Our target was the HTH cro/C1-type domain-containing protein from Proteus, and the binder was an antibody Fv, with residues numbered sequentially along each chain.

Target: MKNKKKKIDIKIGHFIRQRRLVLGLNGKDLAEKLNLSQQQISRYERGECSFSFYTLILFLKALDEDINNYIKCFDFESYLNN

Starting design: VH: QVQLQESGPGLVKPSETLSLTCTVSGSSLSSYAWHWVRQPPGKGLEGLGVIGVRGNTGYNSALMSRVTISKDNSKSQVSLKMSSLTAADTAVYYCARESRLLNFDVWGQGTTVTVSS VL: DIQMTQSPSSLSASLGDRVTISCSASQGLDGFLNWYQQKPDGTVKLLIYYAKILHSGVPSRFSGSGSGTDYTLTISSLQPEDIATYYCQQTYGQVPTFGGGTKLEIK

Every structure and every effect I'll describe was computed by a structure prediction model, and none has been confirmed by experiment.

We opened with one mutation, heavy-chain G52L. Gly52 sat in CDR-H2 and made only slight contact with the target's Val22, on a helix. So here's the deal with the G52L variant: it was predicted to bind the target worse, and the starting design stayed the current lead. Leu52 did pack against the target's Val22 and Gly24. Nearby, though, heavy-chain Arg54 lost its packing on the target's Gly24, and heavy-chain Leu101 lost the target's Phe15. The larger side chain probably disturbed neighbors that were already well placed.

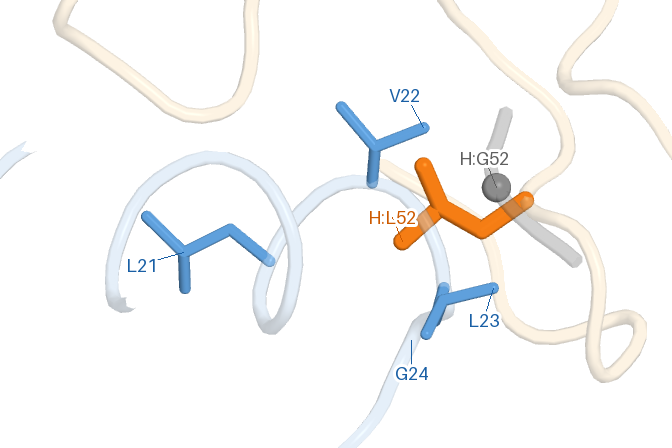
Heavy-chain G52L, with the old side chain in gray, the new one in orange and target residues Leu21, Val22, Leu23 and Gly24 in blue. These views use one predicted model apiece and draw its polar contacts as dashes; the discussion ignores those that don't recur across predictions.

Next came a pair: heavy-chain L102I and light-chain Y92F. Leu102, in CDR-H3, packed on the target's Phe15, Gln18 and Arg19. Tyr92, in CDR-L3, packed on the target's His14 and gave it a backbone hydrogen bond. With L102I and Y92F, the predicted affinity of the binder for the target fell a long way, so neither was kept. Ile102 lost Arg19, and Phe92 kept its packing while its backbone bond moved to the target's Gln18. Heavy-chain Arg100 also lost its salt bridge with the target's Asp64. That lost charge pairing may have contributed, but the two mutations can't be separated.

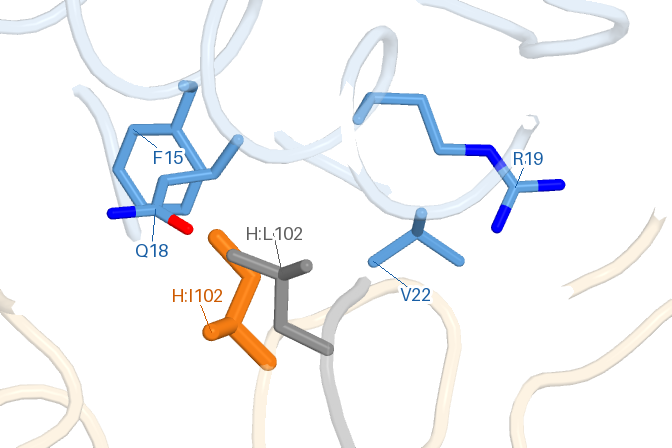
Heavy-chain L102I, shown with target residues Phe15, Gln18, Arg19 and Val22.

Back to CDR-H2 for heavy-chain R54P. Arg54 packed on the target's Gly24 and Leu25 and formed a salt bridge with the target's Asp29. With R54P in place, binding to the target was predicted to be weaker than for the current lead, which stayed as it was. Pro54 kept only the Gly24 packing, and heavy-chain Asn56 lost its hydrogen bond to the backbone of the target's Leu21. The likely reason is simple: proline has no charge to offer Asp29.

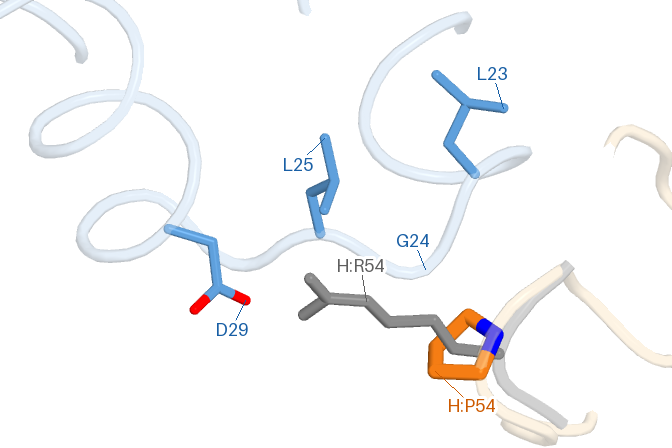
Heavy-chain R54P, shown with target residues Leu23, Gly24, Leu25 and Asp29.

The following variant changed two neighbors, heavy-chain V53E and R54V. Val53 packed on the target's Leu23 and shared a backbone-to-backbone hydrogen bond with the target's Val22. Arg54 held Asp29, as before. Under V53E and R54V, binding to the target was predicted to be far worse, and both were dropped. The model placed neither new side chain reliably, so the contacts can't tell us why. All we can say is that valine, like proline, carries no charge for Asp29.

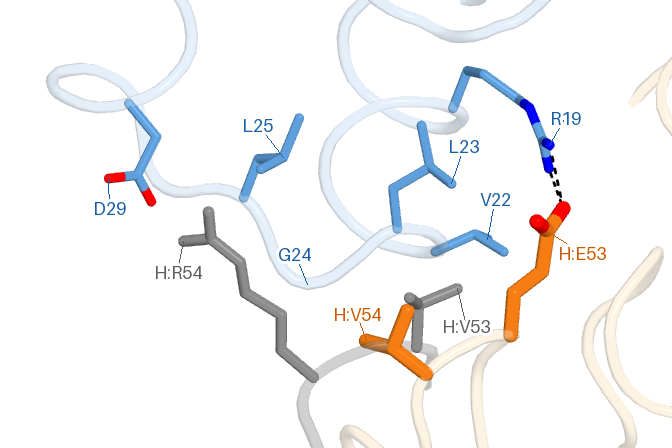
Heavy-chain V53E and R54V, shown with target residues Arg19, Val22, Leu23, Gly24, Leu25 and Asp29.

Then two light-chain mutations, D30R and Y92K. Asp30, in CDR-L1, only grazed the target's Lys11, while Tyr92 still had its packing and backbone bond at the target's His14. Following D30R and Y92K, predicted binding to the target was reduced, and the current lead stood. Arg30 packed on the target's Ile10. Lys92 still packed on His14, but its backbone bond had moved to Gln18, just as with phenylalanine. Losing that backbone bond to His14 may have mattered, though the pairing leaves it open.

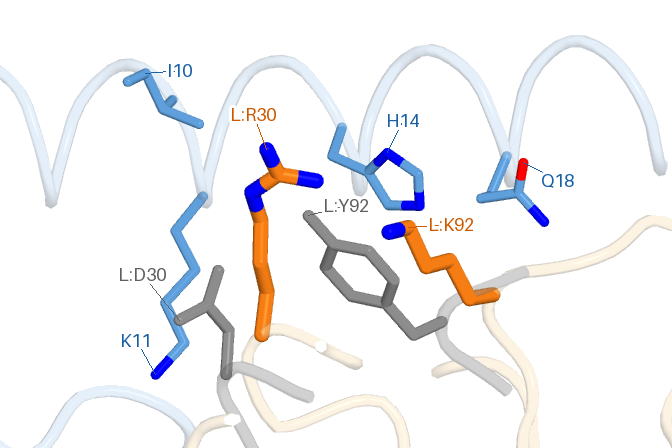
Light-chain D30R and Y92K, shown with target residues Ile10, Lys11, His14 and Gln18.

Now the middle of CDR-H3, with heavy-chain L101R. Leu101 packed among the target's Phe15, Asn69, Tyr70 and Cys73, and its backbone hydrogen-bonded to the target's Glu65. What would you expect from a charge there? So here's the deal with the L101R variant: it was predicted to bind the target far worse, and it was not carried forward. Arg101 packed only on Cys73, and the backbone bond was gone. A charged side chain probably suited this largely nonpolar, aromatic-lined site poorly.

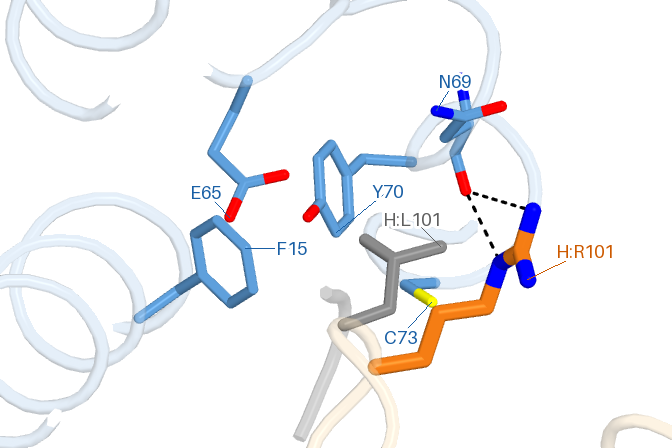
Heavy-chain L101R, shown with target residues Phe15, Glu65, Asn69, Tyr70 and Cys73.

Another light-chain pair followed, D30H and G93E. Asp30 again did little beyond grazing the target's Lys11, and Gly93, in CDR-L3, made a backbone hydrogen bond to the target's Gln18. With D30H and G93E, the predicted affinity of the binder for the target rose, and the variant became the current lead with both mutations aboard. His30 packed on the target's Ile10, while Glu93 gave up the bond and merely brushed Gln18. Replacing an acid with an aromatic ring beside Ile10 may have helped, but the credit can't be divided.

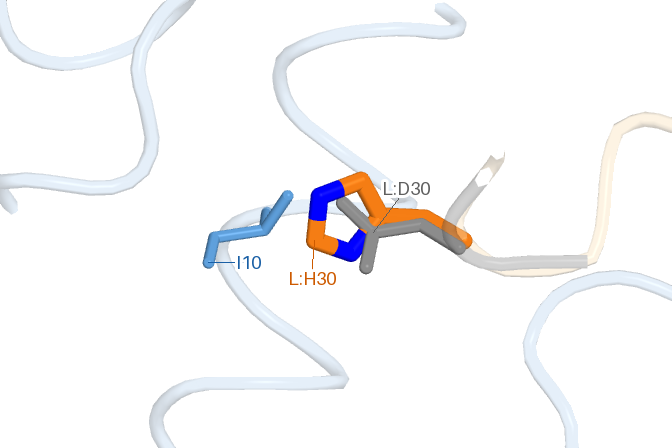
Light-chain D30H, with the old binder laid onto the new pose and target residue Ile10 drawn.

On that new background we tried light-chain Y92N alone. Tyr92 still packed on the target's His14 and held it through a backbone hydrogen bond. With Y92N in place, binding to the target was predicted to be weaker than for the current lead, which was retained. Asn92 made a side-chain hydrogen bond to His14, but its backbone now bonded to Gln18 and the packing was lost. Asparagine has no aromatic ring to lay against His14, which probably hurt.

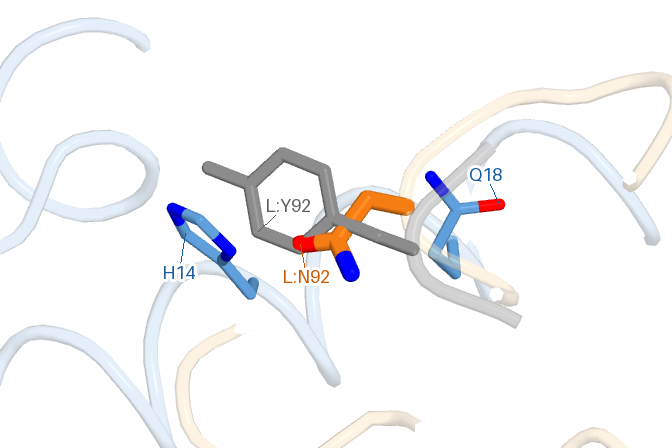
Light-chain Y92N, shown with target residues His14 and Gln18.

Heavy-chain V53Q and light-chain Y92L came next, together. Val53 had its packing on the target's Leu23 and its backbone pairing with Val22; Tyr92 had its usual hold on His14. Under V53Q and Y92L, binding to the target was predicted to be worse, so both were set aside. Gln53 actually looked busy: it kept the backbone pairing, packed on Val22 and Leu23, and hydrogen-bonded to the target's Arg19. Leu92 packed on His14, but its backbone bond had gone to Gln18. That points loosely to position 92, without proving it.

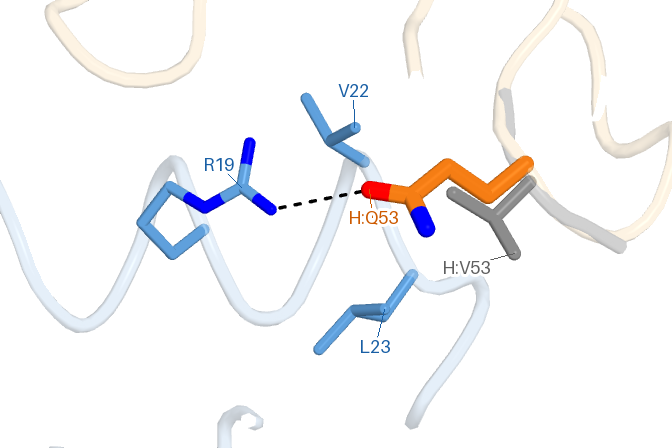
Heavy-chain V53Q, shown with target residues Arg19, Val22 and Leu23.

Then a single light-chain mutation that took a large side chain away: Y50G. Tyr50, in CDR-L2, packed on the target's Cys73. Following Y50G, predicted binding to the target was enhanced, and Gly50 joined the current lead. Gly50 itself had no steady contact with the target. Elsewhere, heavy-chain Leu101 regained its backbone bond to Glu65, and heavy-chain Leu102 regained its packing on Arg19. Removing the bulk may have let those neighbors settle.

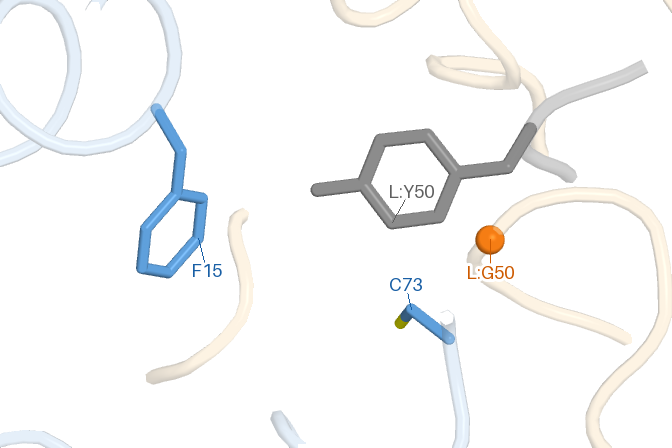
Light-chain Y50G, shown with target residues Phe15 and Cys73.

Two heavy-chain positions we'd already met returned with R54H and L101I. Arg54 packed on the target's Gly24 and bridged to Asp29, while Leu101 packed on Phe15 and Tyr70 and held Glu65 through its backbone. So here's the deal with the R54H and L101I variant: it was predicted to bind the target far worse, and the current lead didn't change. His54 packed on Leu23 without the salt bridge, and Ile101 packed on Tyr70 and Cys73 without the backbone bond. Both losses plausibly hurt, in proportions we can't assign.

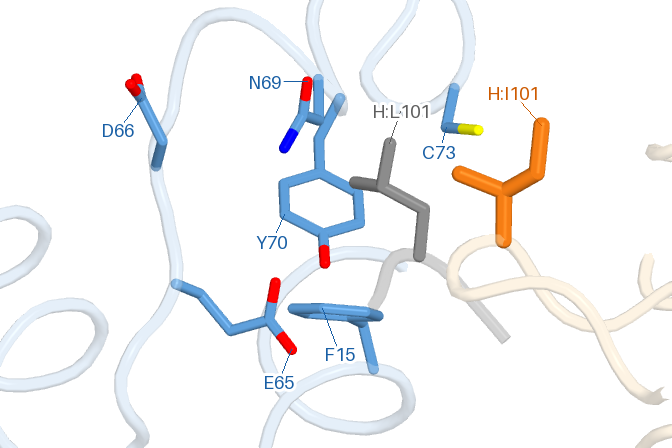
Heavy-chain L101I, shown with target residues Phe15, Glu65, Asp66, Asn69, Tyr70 and Cys73.

After that we changed light-chain Y49R and G50H. Tyr49, a framework residue, and Gly50 both lacked steady target contact in the current lead. With Y49R and G50H, the predicted affinity of the binder for the target fell, and neither was kept. His50 packed on the target's Cys73, but Arg49 only skimmed Lys72 and Cys73, and heavy-chain Leu101 lost its bond to Glu65 again. Bringing a positive arginine near Lys72 was probably unhelpful.

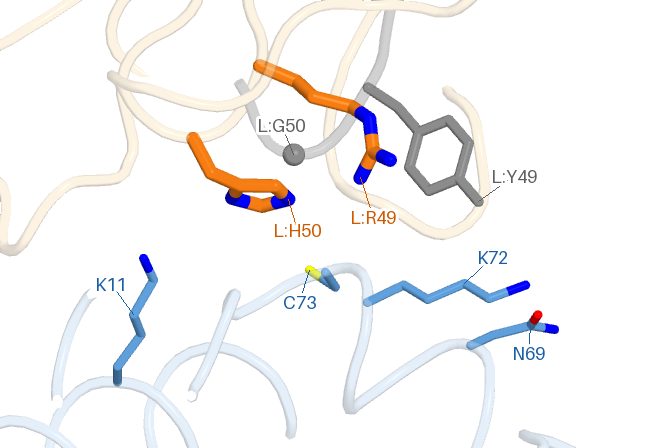
Light-chain Y49R and G50H, shown with target residues Lys11, Asn69, Lys72 and Cys73.

Another light-chain pair: K52L and Y92H. Lys52, in CDR-L2, lay loosely near the target's Lys72, Cys73, Phe74 and Asp75. Tyr92 packed on His14, with backbone bonds to both His14 and Gln18. With K52L and Y92H in place, binding to the target was predicted to be stronger than for the current lead, so both were adopted. Leu52 still made only light contact. His92 packed on His14, kept the backbone bond there and added a side-chain hydrogen bond. A ring that is both aromatic and polar seems to suit His14, though K52L may share the credit.

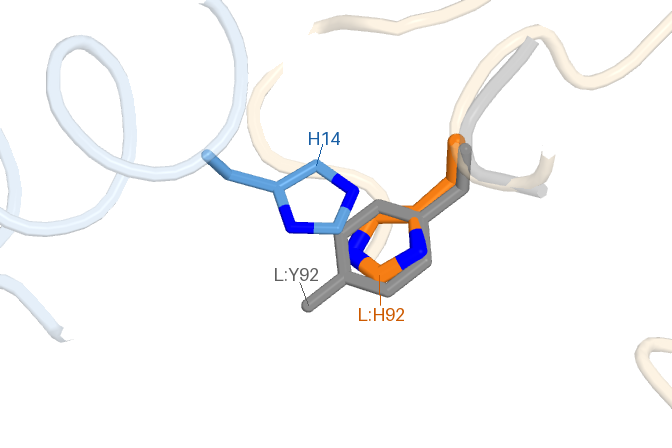
Light-chain Y92H, shown with target residue His14.

We then stripped heavy-chain position 101 back with L101G. Leu101 now packed on the target's Asp66, Asn69 and Tyr70, with its backbone bonded to Glu65. Under L101G, binding to the target was predicted to be far worse, and the mutation was rejected. The pose shifted, Gly101 scarcely met Cys73, and Arg54 and Arg100 both lost their salt bridges. Without a side chain, glycine probably couldn't fill the site.

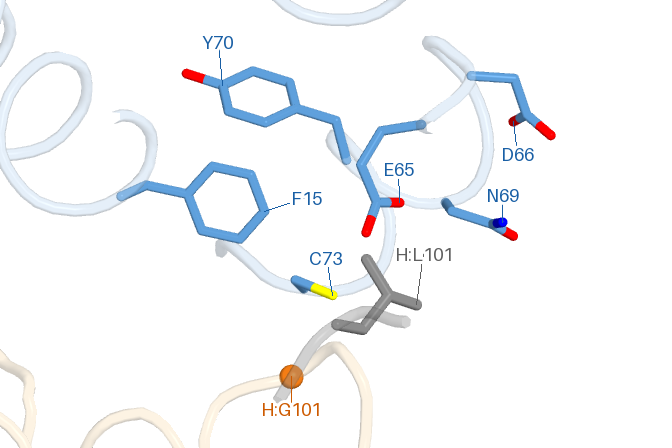
Heavy-chain L101G, shown with target residues Phe15, Glu65, Asp66, Asn69, Tyr70 and Cys73.

Next, heavy-chain R100S was joined by light-chain F32Y. Arg100 made a salt bridge with the target's Asp64, hydrogen-bonded to that residue's backbone, and packed along Asp64, Glu65 and Asp66. Phe32, in CDR-L1, packed on Lys11, His14 and Phe15. Following R100S and F32Y, predicted binding to the target was reduced, and the current lead held. Tyr32 kept the packing and gained hydrogen bonds to Tyr70 and the backbone of Lys11. Ser100 only touched Glu65. Losing arginine's positive charge beside those acids probably outweighed the gains.

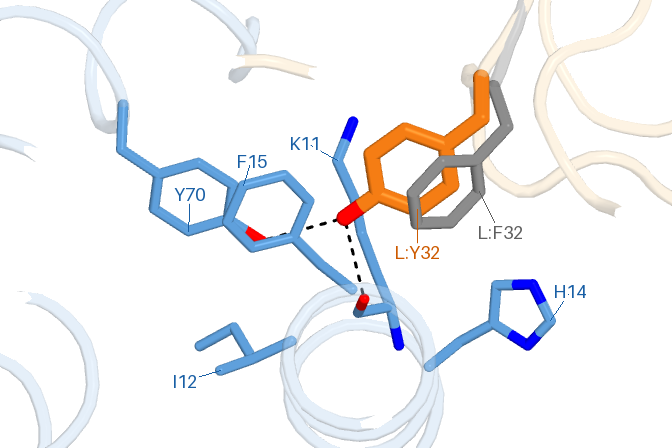
Light-chain F32Y, shown with target residues Lys11, Ile12, His14, Phe15 and Tyr70.

Finally, we paired heavy-chain V53E with light-chain H30W. Val53 still packed on Leu23 and paired with Val22, and His30 packed on Ile10 and Lys11. So here's the deal with the V53E and H30W variant: it was predicted to bind the target far worse, and it was discarded. Glu53 found a salt bridge with the target's Arg19, but Trp30 ended up against Arg46 in a different pose. With the whole arrangement changed, the contacts don't isolate a cause.

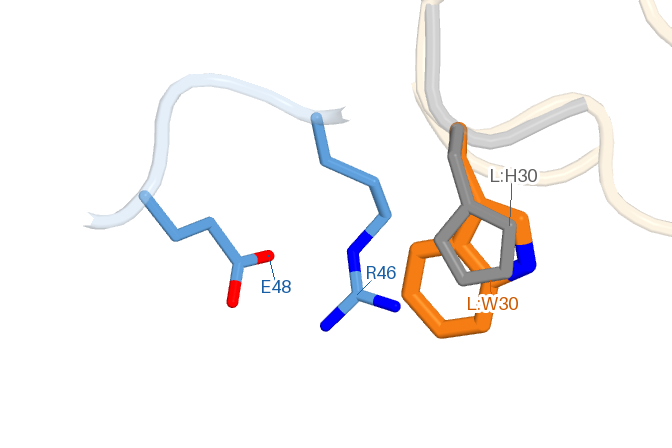
Light-chain H30W, with the old binder laid onto the new pose and target residues Arg46 and Glu48 drawn.

That left the variant with K52L and Y92H as the best overall, also carrying D30H, G93E and Y50G. It was predicted to bind far better than the starting design.

Final design: VH: QVQLQESGPGLVKPSETLSLTCTVSGSSLSSYAWHWVRQPPGKGLEGLGVIGVRGNTGYNSALMSRVTISKDNSKSQVSLKMSSLTAADTAVYYCARESRLLNFDVWGQGTTVTVSS VL: DIQMTQSPSSLSASLGDRVTISCSASQGLHGFLNWYQQKPDGTVKLLIYGALILHSGVPSRFSGSGSGTDYTLTISSLQPEDIATYYCQQTHEQVPTFGGGTKLEIK

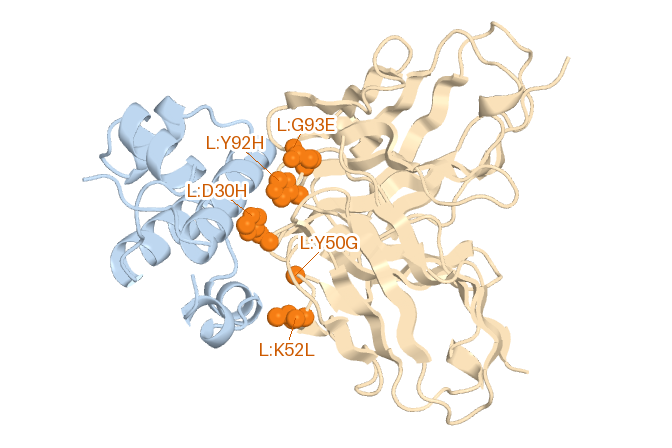
The whole final complex, with the target in pale blue, the binder in pale orange and the side chains that differ from the start as orange spheres.

So what did this target want from a binder? The predictions favored a heavy chain left largely alone. Position 101 needed leucine: arginine and glycine each failed badly by themselves, and isoleucine failed in company. Position 54 favored arginine, whose positive charge met Asp29; proline alone was worse, and valine and histidine fared poorly in pairs. Arginine at 100 matched the acidic stretch from Asp64 to Asp66, though serine was tested only alongside F32Y. Leucine at 102 and valine at 53 looked worth keeping, again on paired evidence. Position 52 favored small glycine over leucine.

The light chain was where the gains came. Position 92 favored an aromatic, polar side chain that held His14 through both backbone and side chain. Asparagine alone was worse, phenylalanine, lysine and leucine were worse in pairs, and histidine improved matters alongside K52L. Histidine at 30 suited the patch around Ile10 and Lys11, although it arrived with G93E. At 50, glycine beat tyrosine outright, so filling every gap was not the goal.

As for what to avoid, the predictions warned against charge or lost bulk at heavy-chain 101, against giving up the arginine pairings with Asp29 and Asp64, and, more tentatively, against extra positive charge near Lys72.